Interviewer: What is the target?

Designer: A putative Se/S carrier protein-like domain-containing protein from Alkaliphilus metalliredigens, possibly just one domain of it. The site spans helices, strands and loops, mixing hydrophobic patches with arginines.

Interviewer: The target sequence is MSGGDQMYEKLIHQEYYLMVFHSKSYVVQLYQYLRRNYENKFDLISTPCRLKAGCSYSLRFYQLDDLNIIKNILAEQPQHFSTTKGVVYLSQRVNKRRTFTKIETI

The starting design, a 90-residue minibinder, is MSKLEEFIRRIALEGMRYRNEINAHMVESMSPEERERYREELKRITMNAIRELGFTKEELKEYRKDILDELAAFLNPFQIEAIKEALEEA

Here is the predicted structure of the unmutated complex.
Amino acid sequence: MSGGDQMYEKLIHQEYYLMVFHSKSYVVQLYQYLRRNYENKFDLISTPCRLKAGCSYSLRFYQLDDLNIIKNILAEQPQHFSTTKGVVYLSQRVNKRRTFTKIETI
Amino acid sequence: MSKLEEFIRRIALEGMRYRNEINAHMVESMSPEERERYREELKRITMNAIRELGFTKEELKEYRKDILDELAAFLNPFQIEAIKEALEEA
Repeated sequence: MSGGDQMYEKLIHQEYYLMVFHSKSYVVQLYQYLRRNYENKFDLISTPCRLKAGCSYSLRFYQLDDLNIIKNILAEQPQHFSTTKGVVYLSQRVNKRRTFTKIETI
Repeated sequence: MSKLEEFIRRIALEGMRYRNEINAHMVESMSPEERERYREELKRITMNAIRELGFTKEELKEYRKDILDELAAFLNPFQIEAIKEALEEA
């Protein structure tokens, strides 16, 4: 089994959290800030089609406590984003299928 | 393993080779020519897998969202866009 095969087997079973935003205009900017200030805690991924119509981006993270980083940044914004709310999911692999369970709406 | 499962596994493995060598930061610093080369290579790999595994156009339309949703966990958004393009062109 190659190193890529081992990584695939690890990643297919990995649990993670996914924050899906209602508006995509802010997500890339937020990701760039998170990358600079909280290295290795957040990934930018394409939002699964089943969670939102159309193409968009979401933030992946691996510790639920790291959601507080996102919440604090959003609270510090000079303007309130009435359309910038989002949903946090827990992503798990159940019976060979990736599932998404809503855990919080922000 | 179904041909859909094998397709997803193959594309994930090929894409992760690039992800380990080229991350999102490197993509942002790449020239347009370099980005186009990487996009075309991943599209070529995807098209070859479609042909080799025997997918029809109707199957691709049916499975498109499932393919993209499963691959999103393994690949960055630049890679997902390239695969989406390949699925549309096939």

What evidence do we have?

Designer: Every structure and outcome here is computed, and no binding has been measured.

Interviewer: The first trial changes the binder with L13V, E28D and A73W. Does that weaken or strengthen the association?

Designer: It is predicted to weaken it. W73 fills a patch around target Y16, I45 and F100, and V13 adds packing, but the shorter D28 loses the salt bridge to target R35. More contact doesn't ensure a better design.

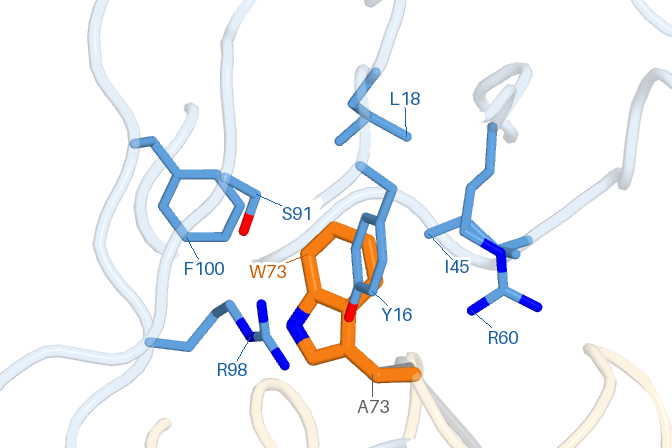
A73W by target Y16, I45, R60 and F100, with the old side chain gray, the new orange and target residues blue. In every panel, a dashed line is a polar contact in that particular model; a bond that most other predictions lack is treated as absent in the text.

Interviewer: What happens to binding with R9M, L13A and P77A?

Designer: It likely drops sharply, and the model can't place the binder reliably. The changes remove the charge that paired with target D5 and E9, and trim side chains resting on target G4 and around I45. Any could be responsible.

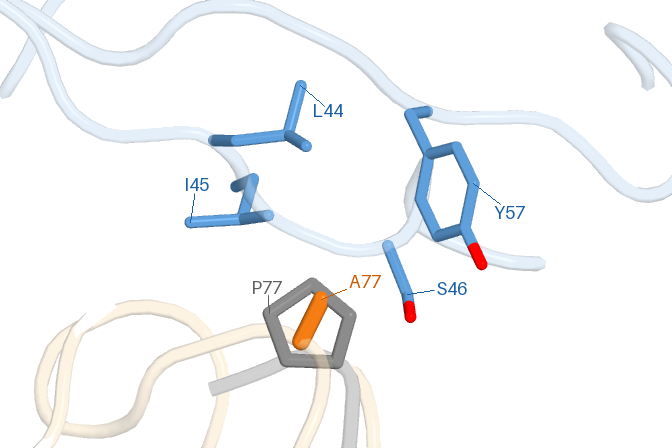
P77A beside target L44, I45, S46 and Y57.

Interviewer: Do R9F, E28F and A73H make the binder stickier?

Designer: No, far less sticky in the prediction, with no trustworthy bound arrangement. Phenylalanines cannot make the salt bridges of binder R9 and E28, though H73 might also contribute.

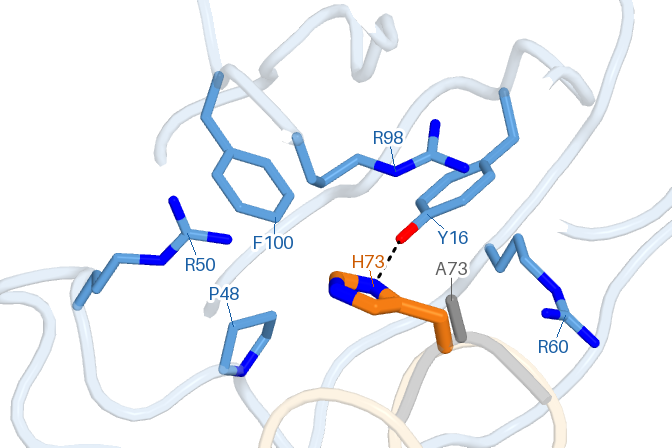
A73H near target Y16, R60, R98 and F100.

Interviewer: Does P77L alone make a better binder?

Designer: No, a much worse one, as modelled. Leucine keeps proline's contacts with target L44, I45 and Y57 and adds S46, so lost packing isn't the explanation. Proline's rigid ring may shape the start of the binder's fifth helix.

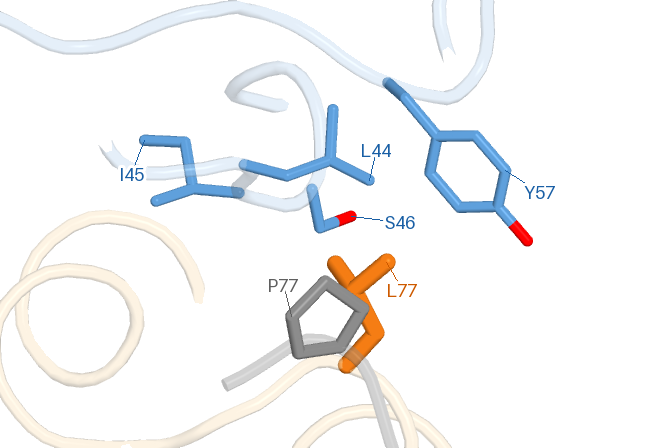
P77L against target L44, I45, S46 and Y57.

Interviewer: Is the H25E variant tighter or looser?

Designer: Predicted tighter, so it becomes the working design. Neither side chain touches the target consistently, suggesting an indirect effect. The binder shifts, forming salt bridges from its E5 to target K96 and its D66 to target R50, while losing the one to R35.

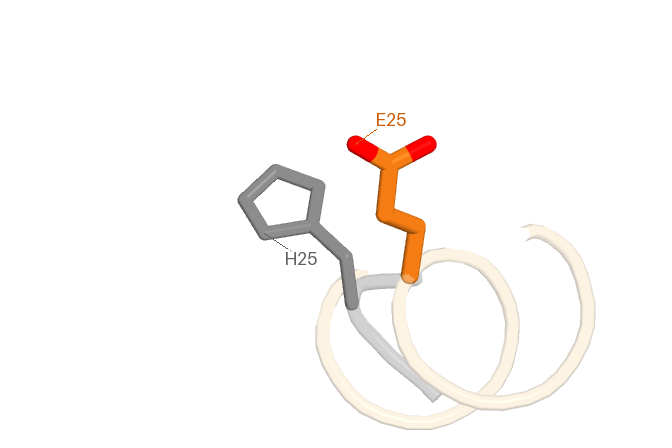
H25E, with the old binder laid onto the new pose and no target residue close enough to draw.

Interviewer: Would K65L leave binding unaffected?

Designer: No, predicted binding rises, and we keep it. Lysine grazed target R50, and leucine grazes C49 and R50. Removing a positive charge beside arginine plausibly helps. Binder R9 also regains its bridge to target E9.

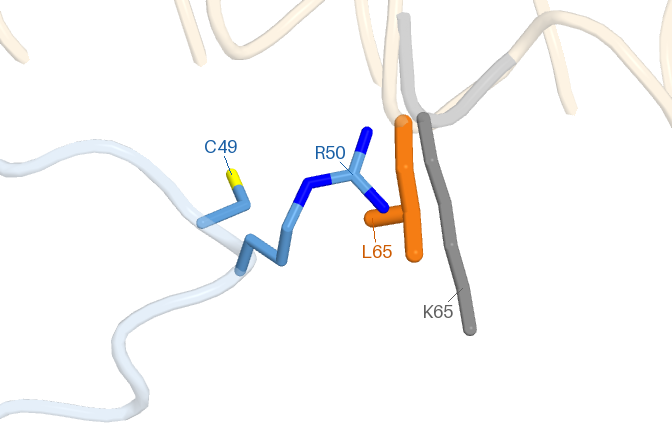
K65L beside target C49 and R50.

Interviewer: Do D66S, A73L and P77E weaken or strengthen the association?

Designer: They greatly weaken it in the model, leaving the binder's placement uncertain. Serine cannot replace D66's salt bridges to target R50 and R97, and the proline goes too, so the causes are entangled.

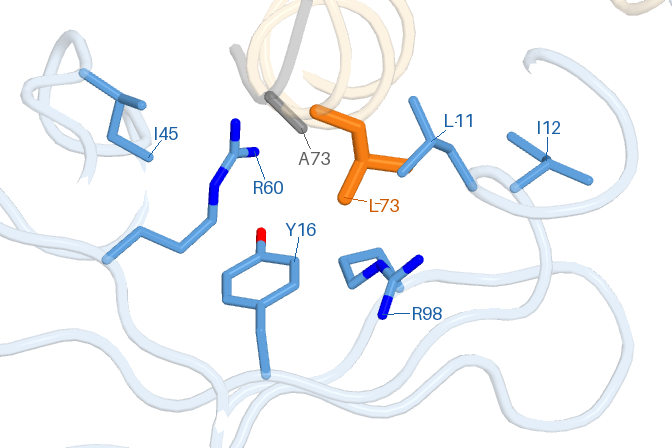
A73L near target L11, I12, Y16, I45 and R60.

Interviewer: What happens with L4F, Y63F and D66K?

Designer: Binding likely falls steeply. The binder shifts, F63 loses tyrosine's packing on target R97, and K66 loses the bridges to R50 and R97, perhaps repelled by them. Binder position 4 makes no lasting contact either way.

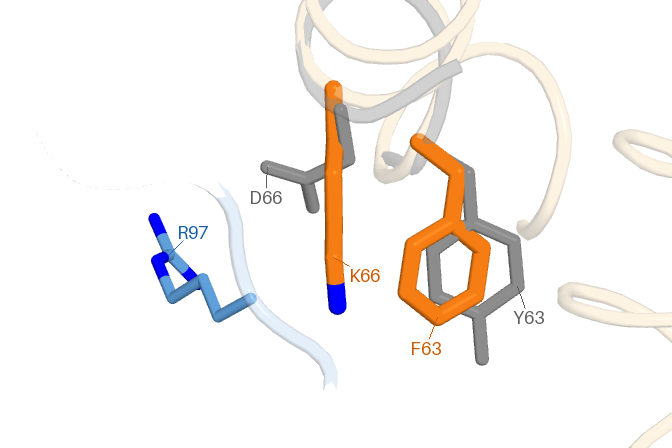
D66K and Y63F near target R97, with the old binder laid onto the new pose.

Interviewer: Do L13F, A24V and F74L make it stickier?

Designer: No, it is expected to be much less sticky. L74 still meets target Y8, L11 and I12, but may fill that hydrophobic patch less well. F13 loses target D5, V24 barely reaches the target, and binder A72 loses its backbone hydrogen bond with target S46.

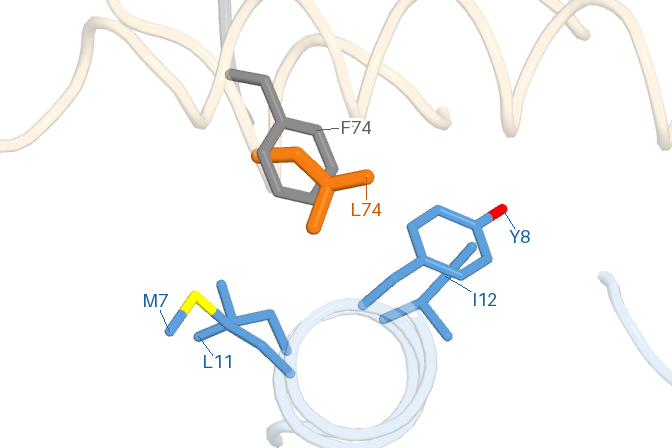
F74L against target M7, Y8, L11 and I12.

Interviewer: Do L13Q, R19E and L65F make a better binder?

Designer: No, it's predicted to be about the same, so the working design stays. Q13 hydrogen-bonds to target D5, and F65 packs against target C49 and R50. E19 makes no lasting contact, and binder R9 loses target E9. Gains and losses may cancel.

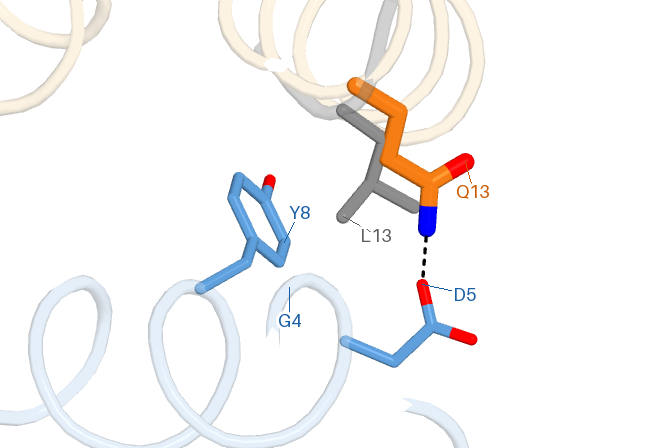
L13Q near target G4, D5 and Y8.

Interviewer: With P77A, I80S and K84L, is it tighter or looser?

Designer: Much looser, by prediction. A77 loses target S56, S80 no longer brushes target C49, and position 84 stays out of steady contact. The binder shifts, consistent with the proline holding it in place, though this trial doesn't isolate that.

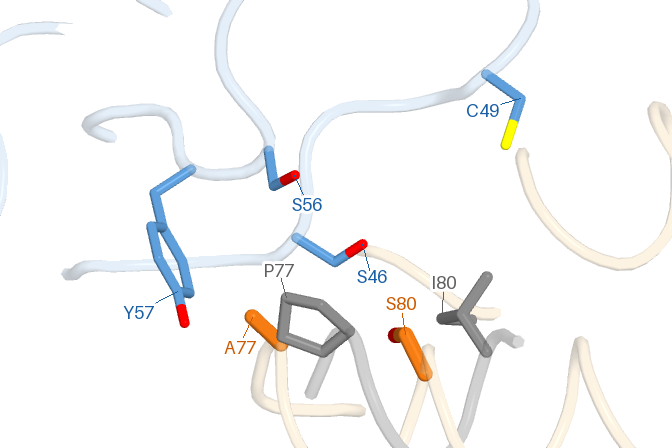
P77A and I80S near target S46, C49, S56 and Y57.

Interviewer: Would M1P, M30F and N76Y leave binding unaffected?

Designer: No, computed binding rises, and all three join the working design. Asparagine only skimmed target S46, whereas Y76 packs against target Y57, which binder E28 now hydrogen-bonds. P1 and F30 make no persistent contact. The aromatic packing is a plausible cause, but isn't tested alone.

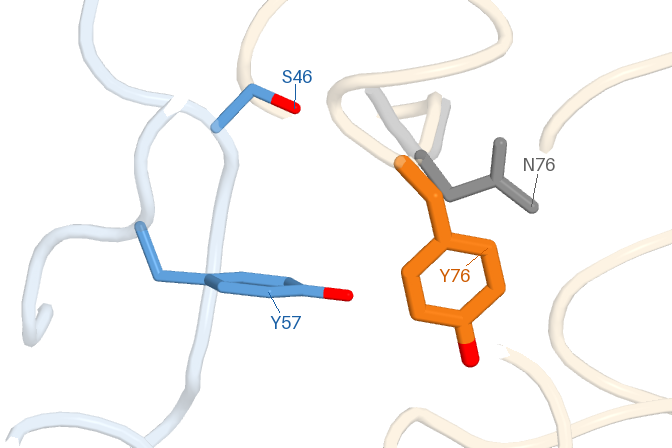
N76Y beside target S46 and Y57.

Interviewer: Does D69Y weaken or strengthen the association?

Designer: It weakens the modelled association. Tyrosine adds packing on target P48 and C49 but gives up aspartate's salt bridge to R50, and binder E5 and D66 lose bridges to target K96 and R97. Charge pairing seems to matter more here than bulk.

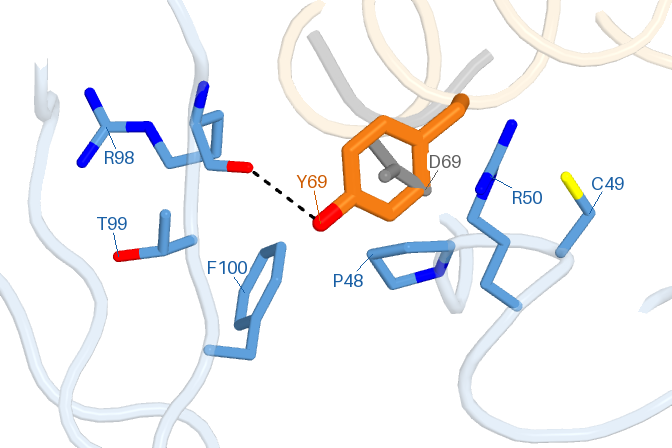
D69Y among target P48, C49, R50, R98 and F100.

Interviewer: What happens to binding with E28L?

Designer: It likely goes down. Leucine rests on target V28 but cannot accept the hydrogen bond from target Y57, apparently a poor trade.

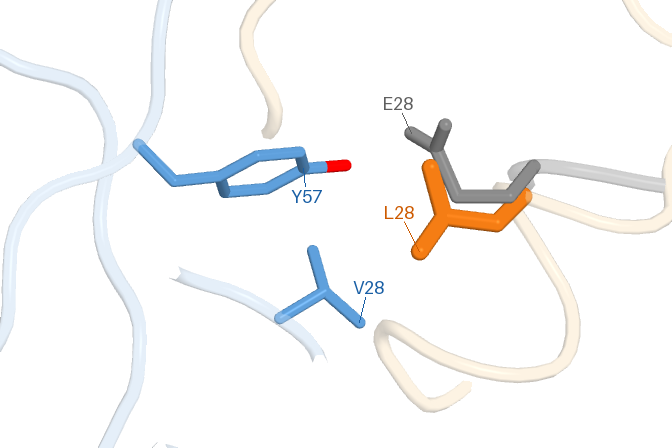
E28L near target V28 and Y57.

Interviewer: Do I8W, L68I and L75S make it stickier?

Designer: No, far less sticky, as computed. W8 reaches target R93, I68 still meets target C49, and S75 retains backbone bonding to target S46. Binder D69 loses packing on target R98 and F100, but the contacts don't clearly explain so large a drop.

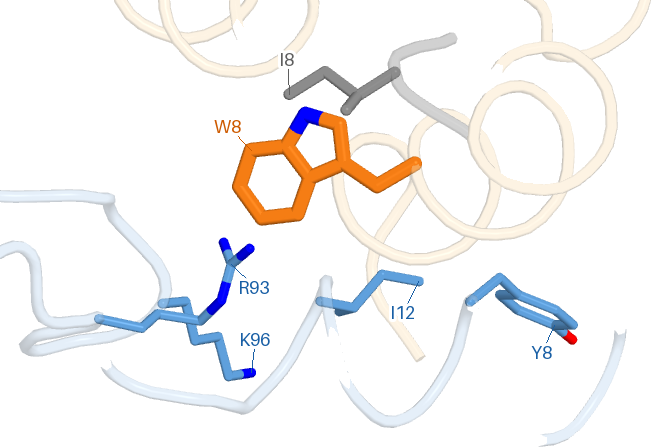
I8W near target Y8, I12, R93 and K96.

Interviewer: Does L68R make a better binder?

Designer: No, a worse one in the prediction. Arginine still touches target C49, but binder L65 loses its packing on target R50. A positive charge so near that arginine is probably unwelcome.

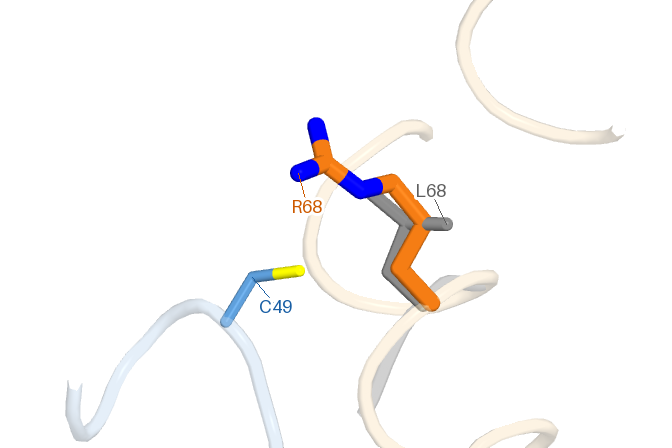
L68R beside target C49.

Interviewer: Is the variant with E70A, A72L and P77N tighter or looser?

Designer: Predicted looser. A70 gives up salt bridges to target R93 and R98, and L72 loses the backbone pairing with target S46. N77 hydrogen-bonds to the backbone of target L44 and S46 but loses C55 and S56. No single change can be blamed.

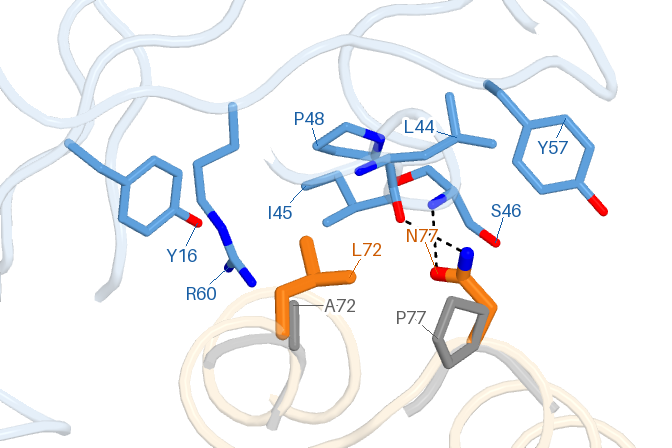
P77N and A72L near target L44, S46, P48 and Y57, with the old binder laid onto the new pose.

Interviewer: Which design is best overall?

Designer: The one carrying H25E, K65L, M1P, M30F and N76Y. It is predicted to bind far better than the start, with a confidently modelled interface. Its sequence is PSKLEEFIRRIALEGMRYRNEINAEMVESFSPEERERYREELKRITMNAIRELGFTKEELKEYRLDILDELAAFLYPFQIEAIKEALEEA

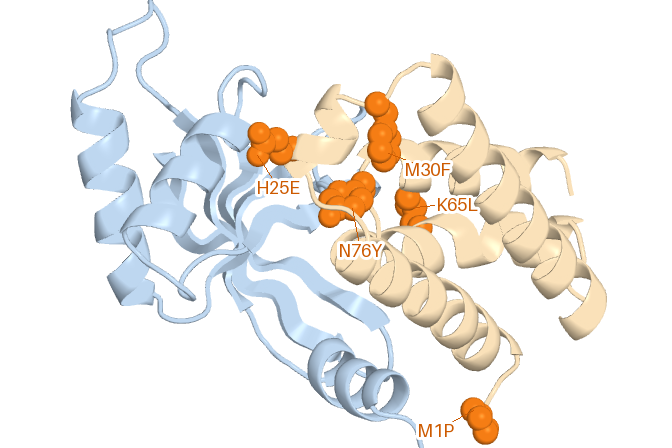
The final complex, target pale blue and binder pale orange, with side chains that differ from the start as orange spheres.

Interviewer: So what does this target want from a binder?

Designer: The predictions favor acidic side chains at binder positions 66, 69 and 70, facing target R50, R93, R97 and R98, with uncharged, hydrophobic neighbors at 65 and 68. On the target's first helix, binder R9 pairs with D5, while M16 and F74 cover Y8 and L11. Around target S46 and Y57, the favored arrangement has backbone hydrogen bonds from binder A72 and L75, packing from Y76 and P77, and a hydrogen bond from E28. Glutamate is also preferred at 25, apparently indirectly.

They disfavor replacing P77, placing positive charge near target R50, and trading polar partners for bulk at 28 or 69. Larger residues at 73 appear only in losing combinations, so alanine is the cautious choice.